Nanobody designs against archaeal translation initiation factor IF-5A

The target was IF-5A, with this sequence: MPGTTRVEVRTLKVGRYVALDDNAYKILGMSKSKPGKHGGAKARIELEDIFTGQKKSHVSPVTDSINVPMIEKGSAIITHIDGGEVHAMDNKTYETLILPLDGMSLEAGGEILWMEAMGRYKIIRDH

The starting nanobody, numbered sequentially along its chain, was: DVQLVESGGGLVQPGGSLRLSCAASESIFSKQRFAWYRQGPGEQRELVAVINEYGRTGYADSVKGRFTISRDNAKNMVYLLMSNLRPEDTAVYYCNRNASKPWGQGTQVTVSS

Every structure and binding effect here was computed from a predicted model of the interface, and none was measured.

By the model's reckoning, the G58N mutant was a weaker binder than the starting design. The swap added a polar amide to the binder's CDR2, where glycine had no side chain. Neither design could be placed reliably on the target, so no contact explained the decline.

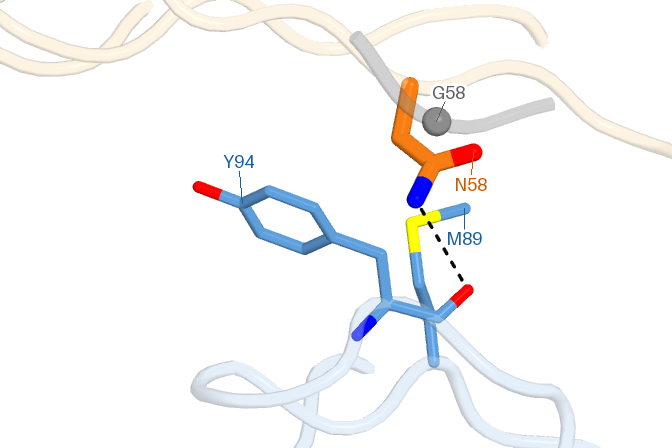
G58N near the target's Met89 and Tyr94, with the old side chain in gray, the new one in orange and target residues in blue. These views use one predicted model apiece and draw its polar contacts as dashes; the text goes by what most predictions agree on, which may be fewer bonds.

With N98S/A99W, the complex was predicted to form less readily. These swaps shortened one CDR3 side chain and put a bulky indole beside it. The binding position remained uncertain, and their effects could not be separated.

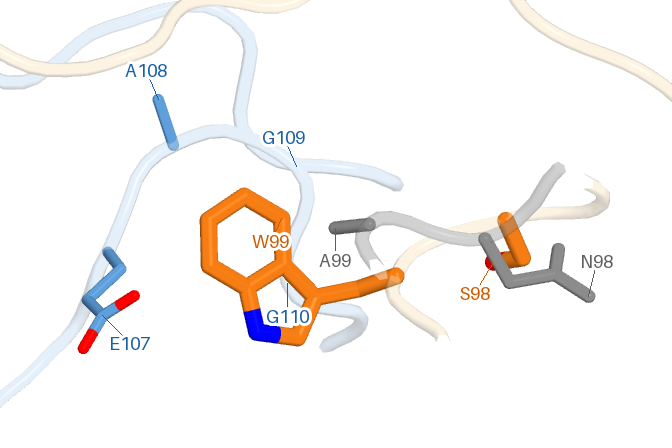
N98S/A99W near the target's Glu107, Ala108, Gly109 and Gly110.

For R33M, predicted affinity declined from that of the starting design. Methionine kept much of the length of this CDR1 arginine but lost its charge and hydrogen-bond donors. No dependable model showed what either residue touched.

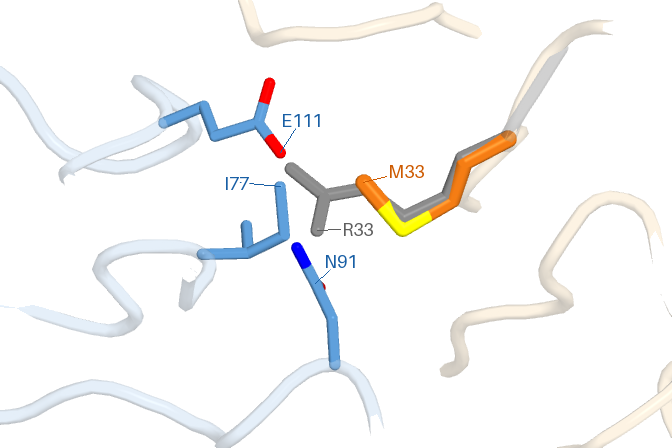
R33M near the target's Ile77, Asn91 and Glu111, with the old binder laid onto the new pose.

Against N52V, the starting design was expected to remain the better binder. Valine replaced a CDR2 amide with a branched hydrocarbon whose side chain cannot hydrogen-bond, and the nanobody still had no settled site.

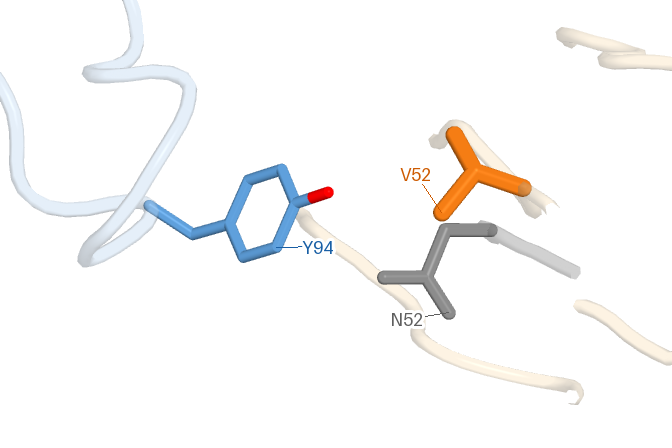
N52V near the target's Tyr94.

The model judged T57I/G58Y a weaker binder than the starting design. Both swaps added hydrophobic bulk to CDR2, but the extra surface brought no well-defined interface.

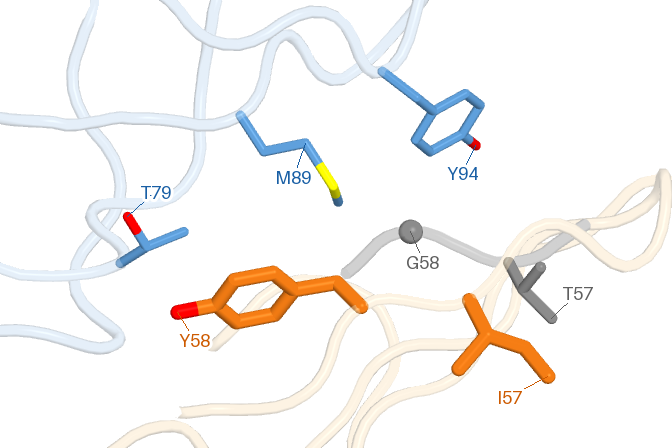
T57I/G58Y near the target's Thr79, Met89 and Tyr94.

The R33N/A99N mutant was predicted to associate with the target less readily. It put neutral amides in place of a long, charged CDR1 side chain and a CDR3 methyl group. The complex was too uncertain to assign the loss to either.

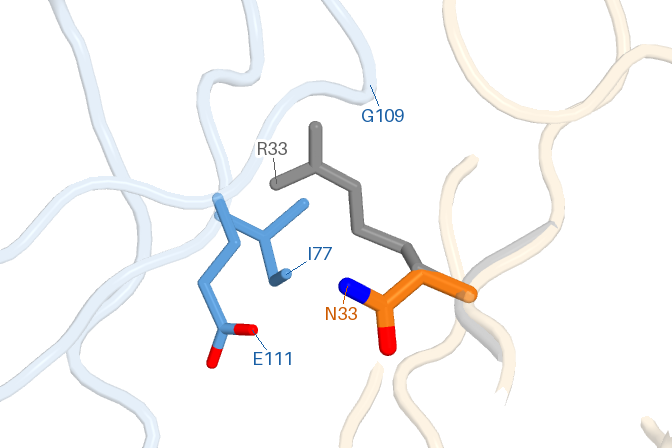
R33N near the target's Ile77, Gly109 and Glu111, with the old binder laid onto the new pose.

Computed affinity fell with R33L/R56V. Arginines in CDR1 and CDR2 both became hydrophobic, removing two positive charges at once. The mutant offered no trustworthy contacts to interpret.

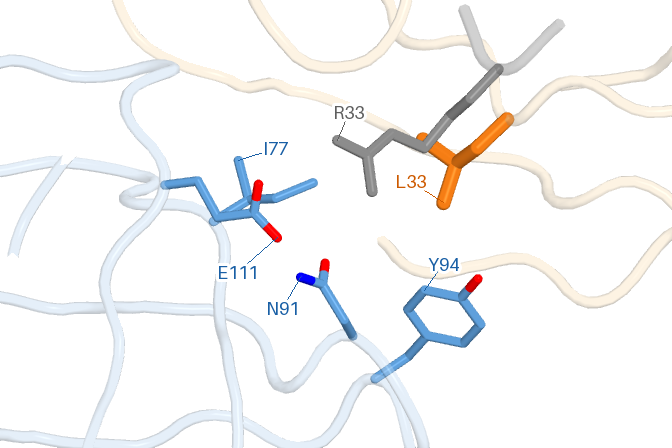
R33L near the target's Ile77, Asn91, Tyr94 and Glu111.

V50F was expected to leave the starting design ahead as a binder. The swap kept this CDR2 position hydrophobic while enlarging it to an aromatic ring. Crowding was one possible cause, though the model was too unsure of the complex to show it.

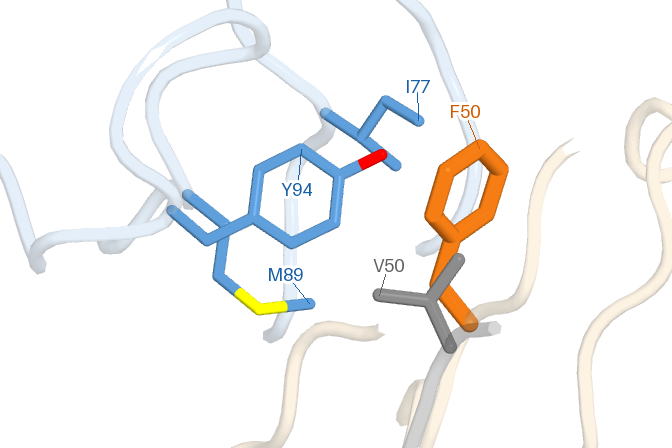
V50F near the target's Ile77, Met89 and Tyr94.

By the model's estimate, R33V also bound more weakly than the starting design. The short, branched valine gave no better-defined complex than methionine had. Both swaps lost on their own, which suggested that the binder's Arg33 supplied something a hydrophobic side chain could not.

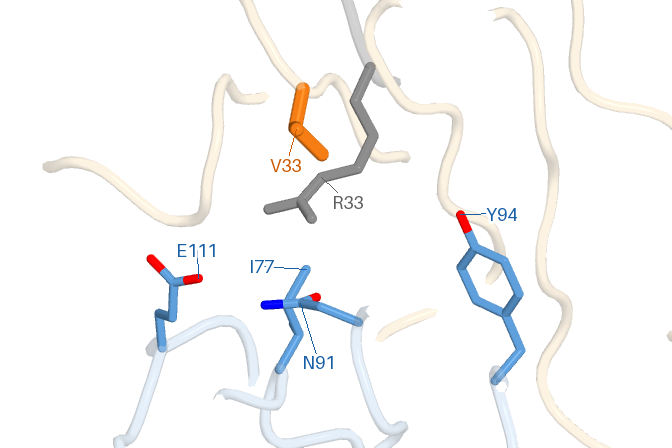
R33V near the target's Ile77, Asn91, Tyr94 and Glu111.

With N52G/Y59G, the complex was computed to form less readily. Stripping two side chains from CDR2 removed potential contact surface and may have loosened the backbone. Where the mutant would sit remained unresolved.

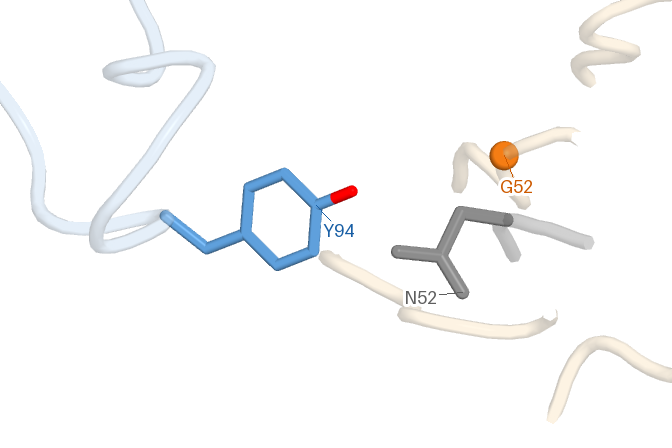
N52G near the target's Tyr94.

Predicted affinity declined for V50P/G58K. Proline removed a backbone hydrogen-bond donor at the start of CDR2, while lysine added a long, charged side chain farther along. No reliable contacts were available to tell the two effects apart.

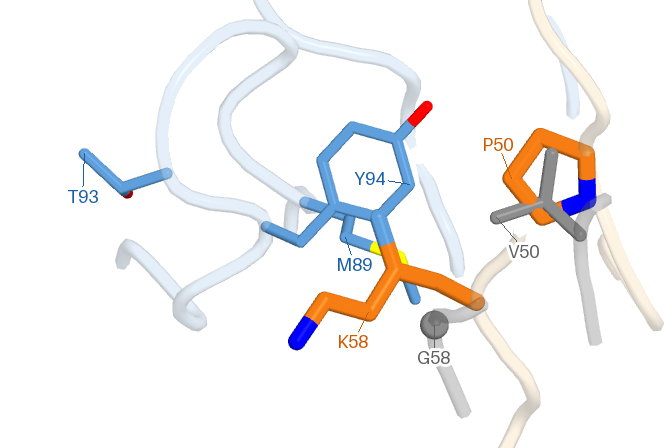
V50P/G58K near the target's Met89, Thr93 and Tyr94.

Compared with N52W/A99P, the starting design was again predicted to be the better binder. The mutant combined a large aromatic group in CDR2 with a backbone constraint in CDR3. Its placement was uncertain, and neither swap could be blamed alone.

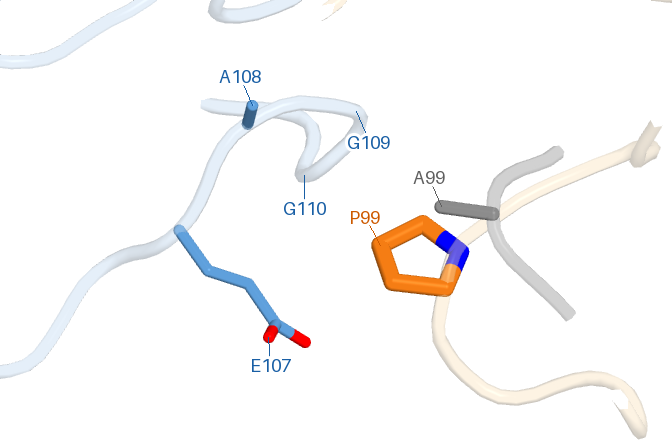
A99P near the target's Glu107, Ala108, Gly109 and Gly110.

The model rated G58I a weaker binder than the starting design, again without a clear binding position. Polar asparagine and hydrophobic isoleucine had now each lost here as single swaps. That hinted at a need for glycine's small size or backbone freedom.

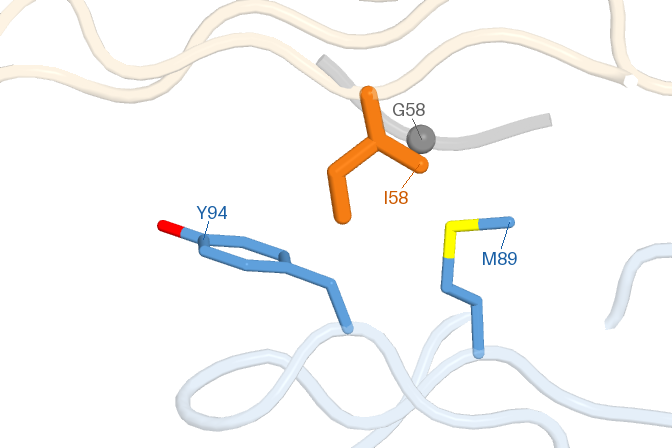
G58I near the target's Met89 and Tyr94.

R33P/Y59N was expected to form the complex less readily. It traded the CDR1 arginine for a rigid proline and a CDR2 aromatic ring for a small amide. Contacts could not be read with confidence, and the starting design remained the best design so far.

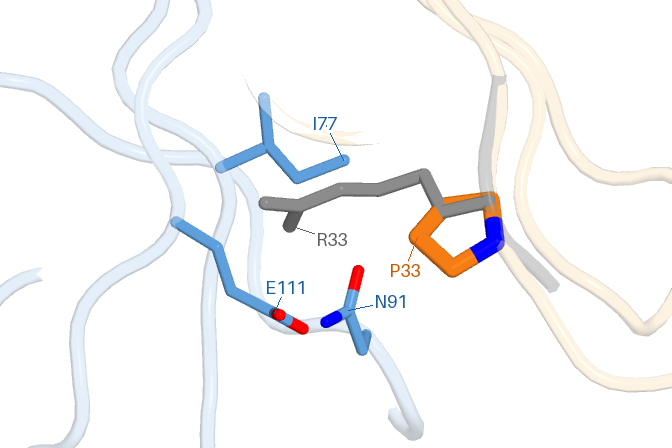
R33P near the target's Ile77, Asn91 and Glu111, with the old binder laid onto the new pose.

For Y54D, predicted affinity improved greatly over that of the starting design. The swap replaced a CDR2 aromatic ring with a short acidic side chain, and the nanobody now took up a definable position on the target. Its Arg33 formed a salt bridge with the target's Glu111, and its Arg56 lay against the target's Tyr94 while hydrogen-bonding to the backbone of Lys92.

Asp54 itself made no consistent contact with the target, so direct interactions did not explain the gain. It may have changed the loop's preferred shape, or removing tyrosine may have discouraged competing placements. Y54D was carried forward as the best design so far.

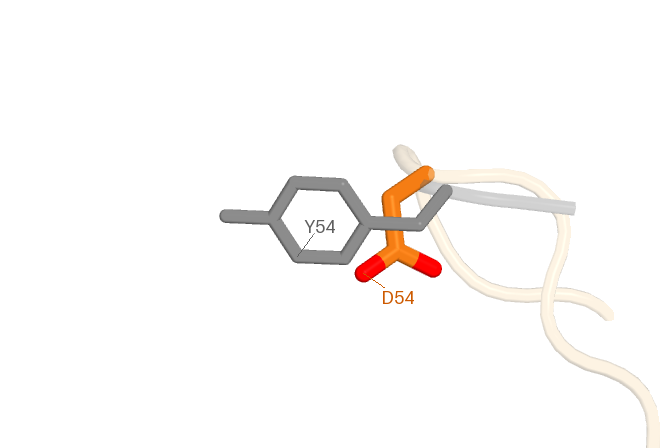
Y54D, with no target residue close enough to be drawn.

Against R33N/Y59F, the best design so far was predicted to be much the better binder. Beforehand, the binder's Arg33 had paired with the target's Glu111, whereas its Tyr59 had only grazed the target's Met89. Afterward, the nanobody could no longer be placed reliably. Asparagine is neutral and much shorter than arginine, so losing the salt bridge was the likelier cause, consistent with every earlier replacement of Arg33. The loss of the tyrosine hydroxyl was not tested separately, and neither swap was kept.

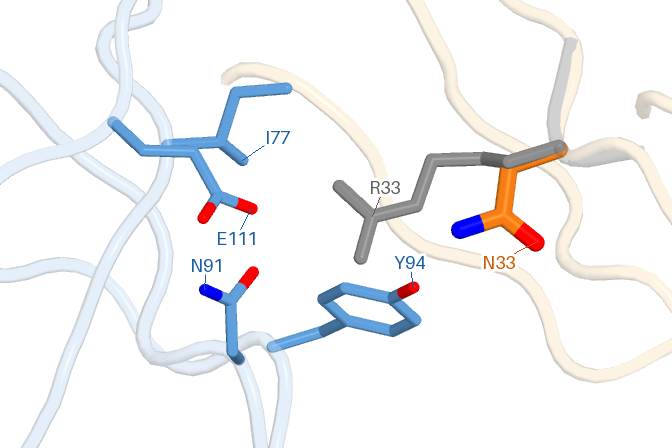
R33N near the target's Ile77, Asn91, Tyr94 and Glu111, with the mutant laid onto the earlier design's pose.

By the model's reckoning, R56M/K101T was a stronger binder than the best design so far. In CDR2, Met56 gave up arginine's hydrogen bond to the backbone of the target's Lys92 but still rested against Tyr94. A flexible, nonpolar side chain suits an aromatic neighbor, and the hydrogen bond appeared dispensable. In CDR3, neither Lys101 nor Thr101 touched the target consistently. The contacts did not reveal which swap produced the gain, and both were carried forward alongside Y54D.

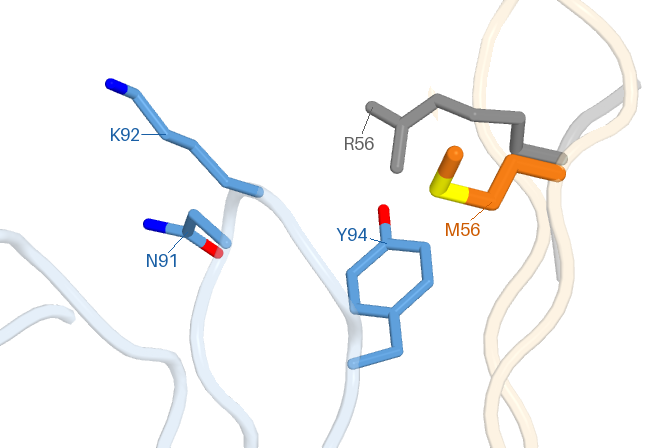
R56M near the target's Asn91, Lys92 and Tyr94.

With T57A/A99P added, the complex was predicted to form more readily still. The binder's CDR2 residue 57 only brushed the target's Tyr94, as either threonine or alanine. In CDR3, Ala99 had lain against the target's Gly109, and Pro99 kept that contact while also reaching Glu107. Elsewhere, the binder's Met56 gained contact with the target's Thr93, and its framework Ala60 met Thr79, suggesting a slightly closer fit across the site.

Proline's compact ring may suit this stretch of the target, where glycine leaves the backbone accessible. However, A99P had earlier been part of a losing mutant with N52W, before Y54D was present, and it was never tested alone. The gain therefore belonged to the pair in this background, and both swaps entered the best design so far.

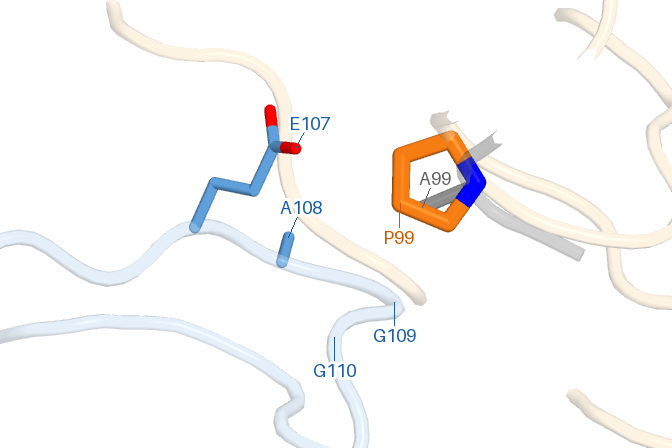
A99P near the target's Glu107, Ala108, Gly109 and Gly110.

For I28T/M56R, predicted affinity was about the same as that of the best design so far. CDR1 residue 28 had no lasting target contact as isoleucine or threonine. The restored Arg56 stayed against the target's Tyr94 and lost methionine's contact with Thr93, but hydrogen-bonded to the backbones of Asn91 and Lys92. The binder's Asn52 also gained a hydrogen bond to Tyr94. These polar interactions may have offset the lost packing, which cautioned against crediting methionine alone for the earlier gain. The swaps were not kept.

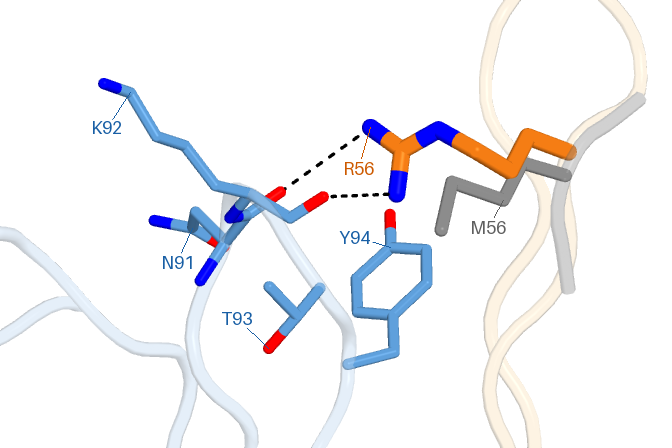
M56R near the target's Asn91, Lys92, Thr93 and Tyr94.

The best design overall carried Y54D/R56M/T57A/A99P/K101T. It was predicted to bind far better than the starting design, although its modelled interface was only moderately confident.

Its sequence was: DVQLVESGGGLVQPGGSLRLSCAASESIFSKQRFAWYRQGPGEQRELVAVINEDGMAGYADSVKGRFTISRDNAKNMVYLLMSNLRPEDTAVYYCNRNPSTPWGQGTQVTVSS

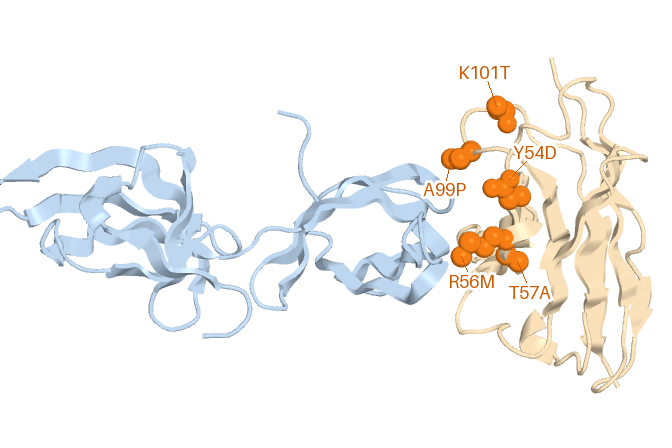
The final complex, with the target in pale blue, the binder in pale orange and the side chains that differ from the start as orange spheres.

The predictions favored a binder that covered the target's strands around Ile77, Thr79, Met89 and Tyr94 and reached the neighboring loops. The best-supported requirement was a long, positive side chain at binder position 33, where arginine paired with the target's Glu111 and hydrogen-bonded to Asn91. In CDR2, the modestly sized, hydrophobic Val50 met the target's Met89 and Tyr94. Position 56 suited a long side chain that could lie against Tyr94, with methionine and arginine both workable. In CDR3, compact Pro99 fitted against the target's Glu107 and Gly109.

The framework also carried part of the modelled interface, though these positions were never varied. The binder's aromatic Tyr37 covered the target's Ala108 and Gly109. Its hydrophobic Leu47 contacted Ile77 and Thr79 and made a backbone-to-backbone hydrogen bond with the latter. The small Ala60 also sat against Thr79, and the acidic Asp61 hydrogen-bonded to the target's Thr96.

Away from direct contact, the predictions strongly favored aspartate over tyrosine at binder position 54. They argued against replacing Arg33 and, more tentatively, against enlarging Val50, replacing Asn52 or adding a side chain at Gly58. Those last three cautions came from mutants that lacked Asp54 and had no dependable placement on the target.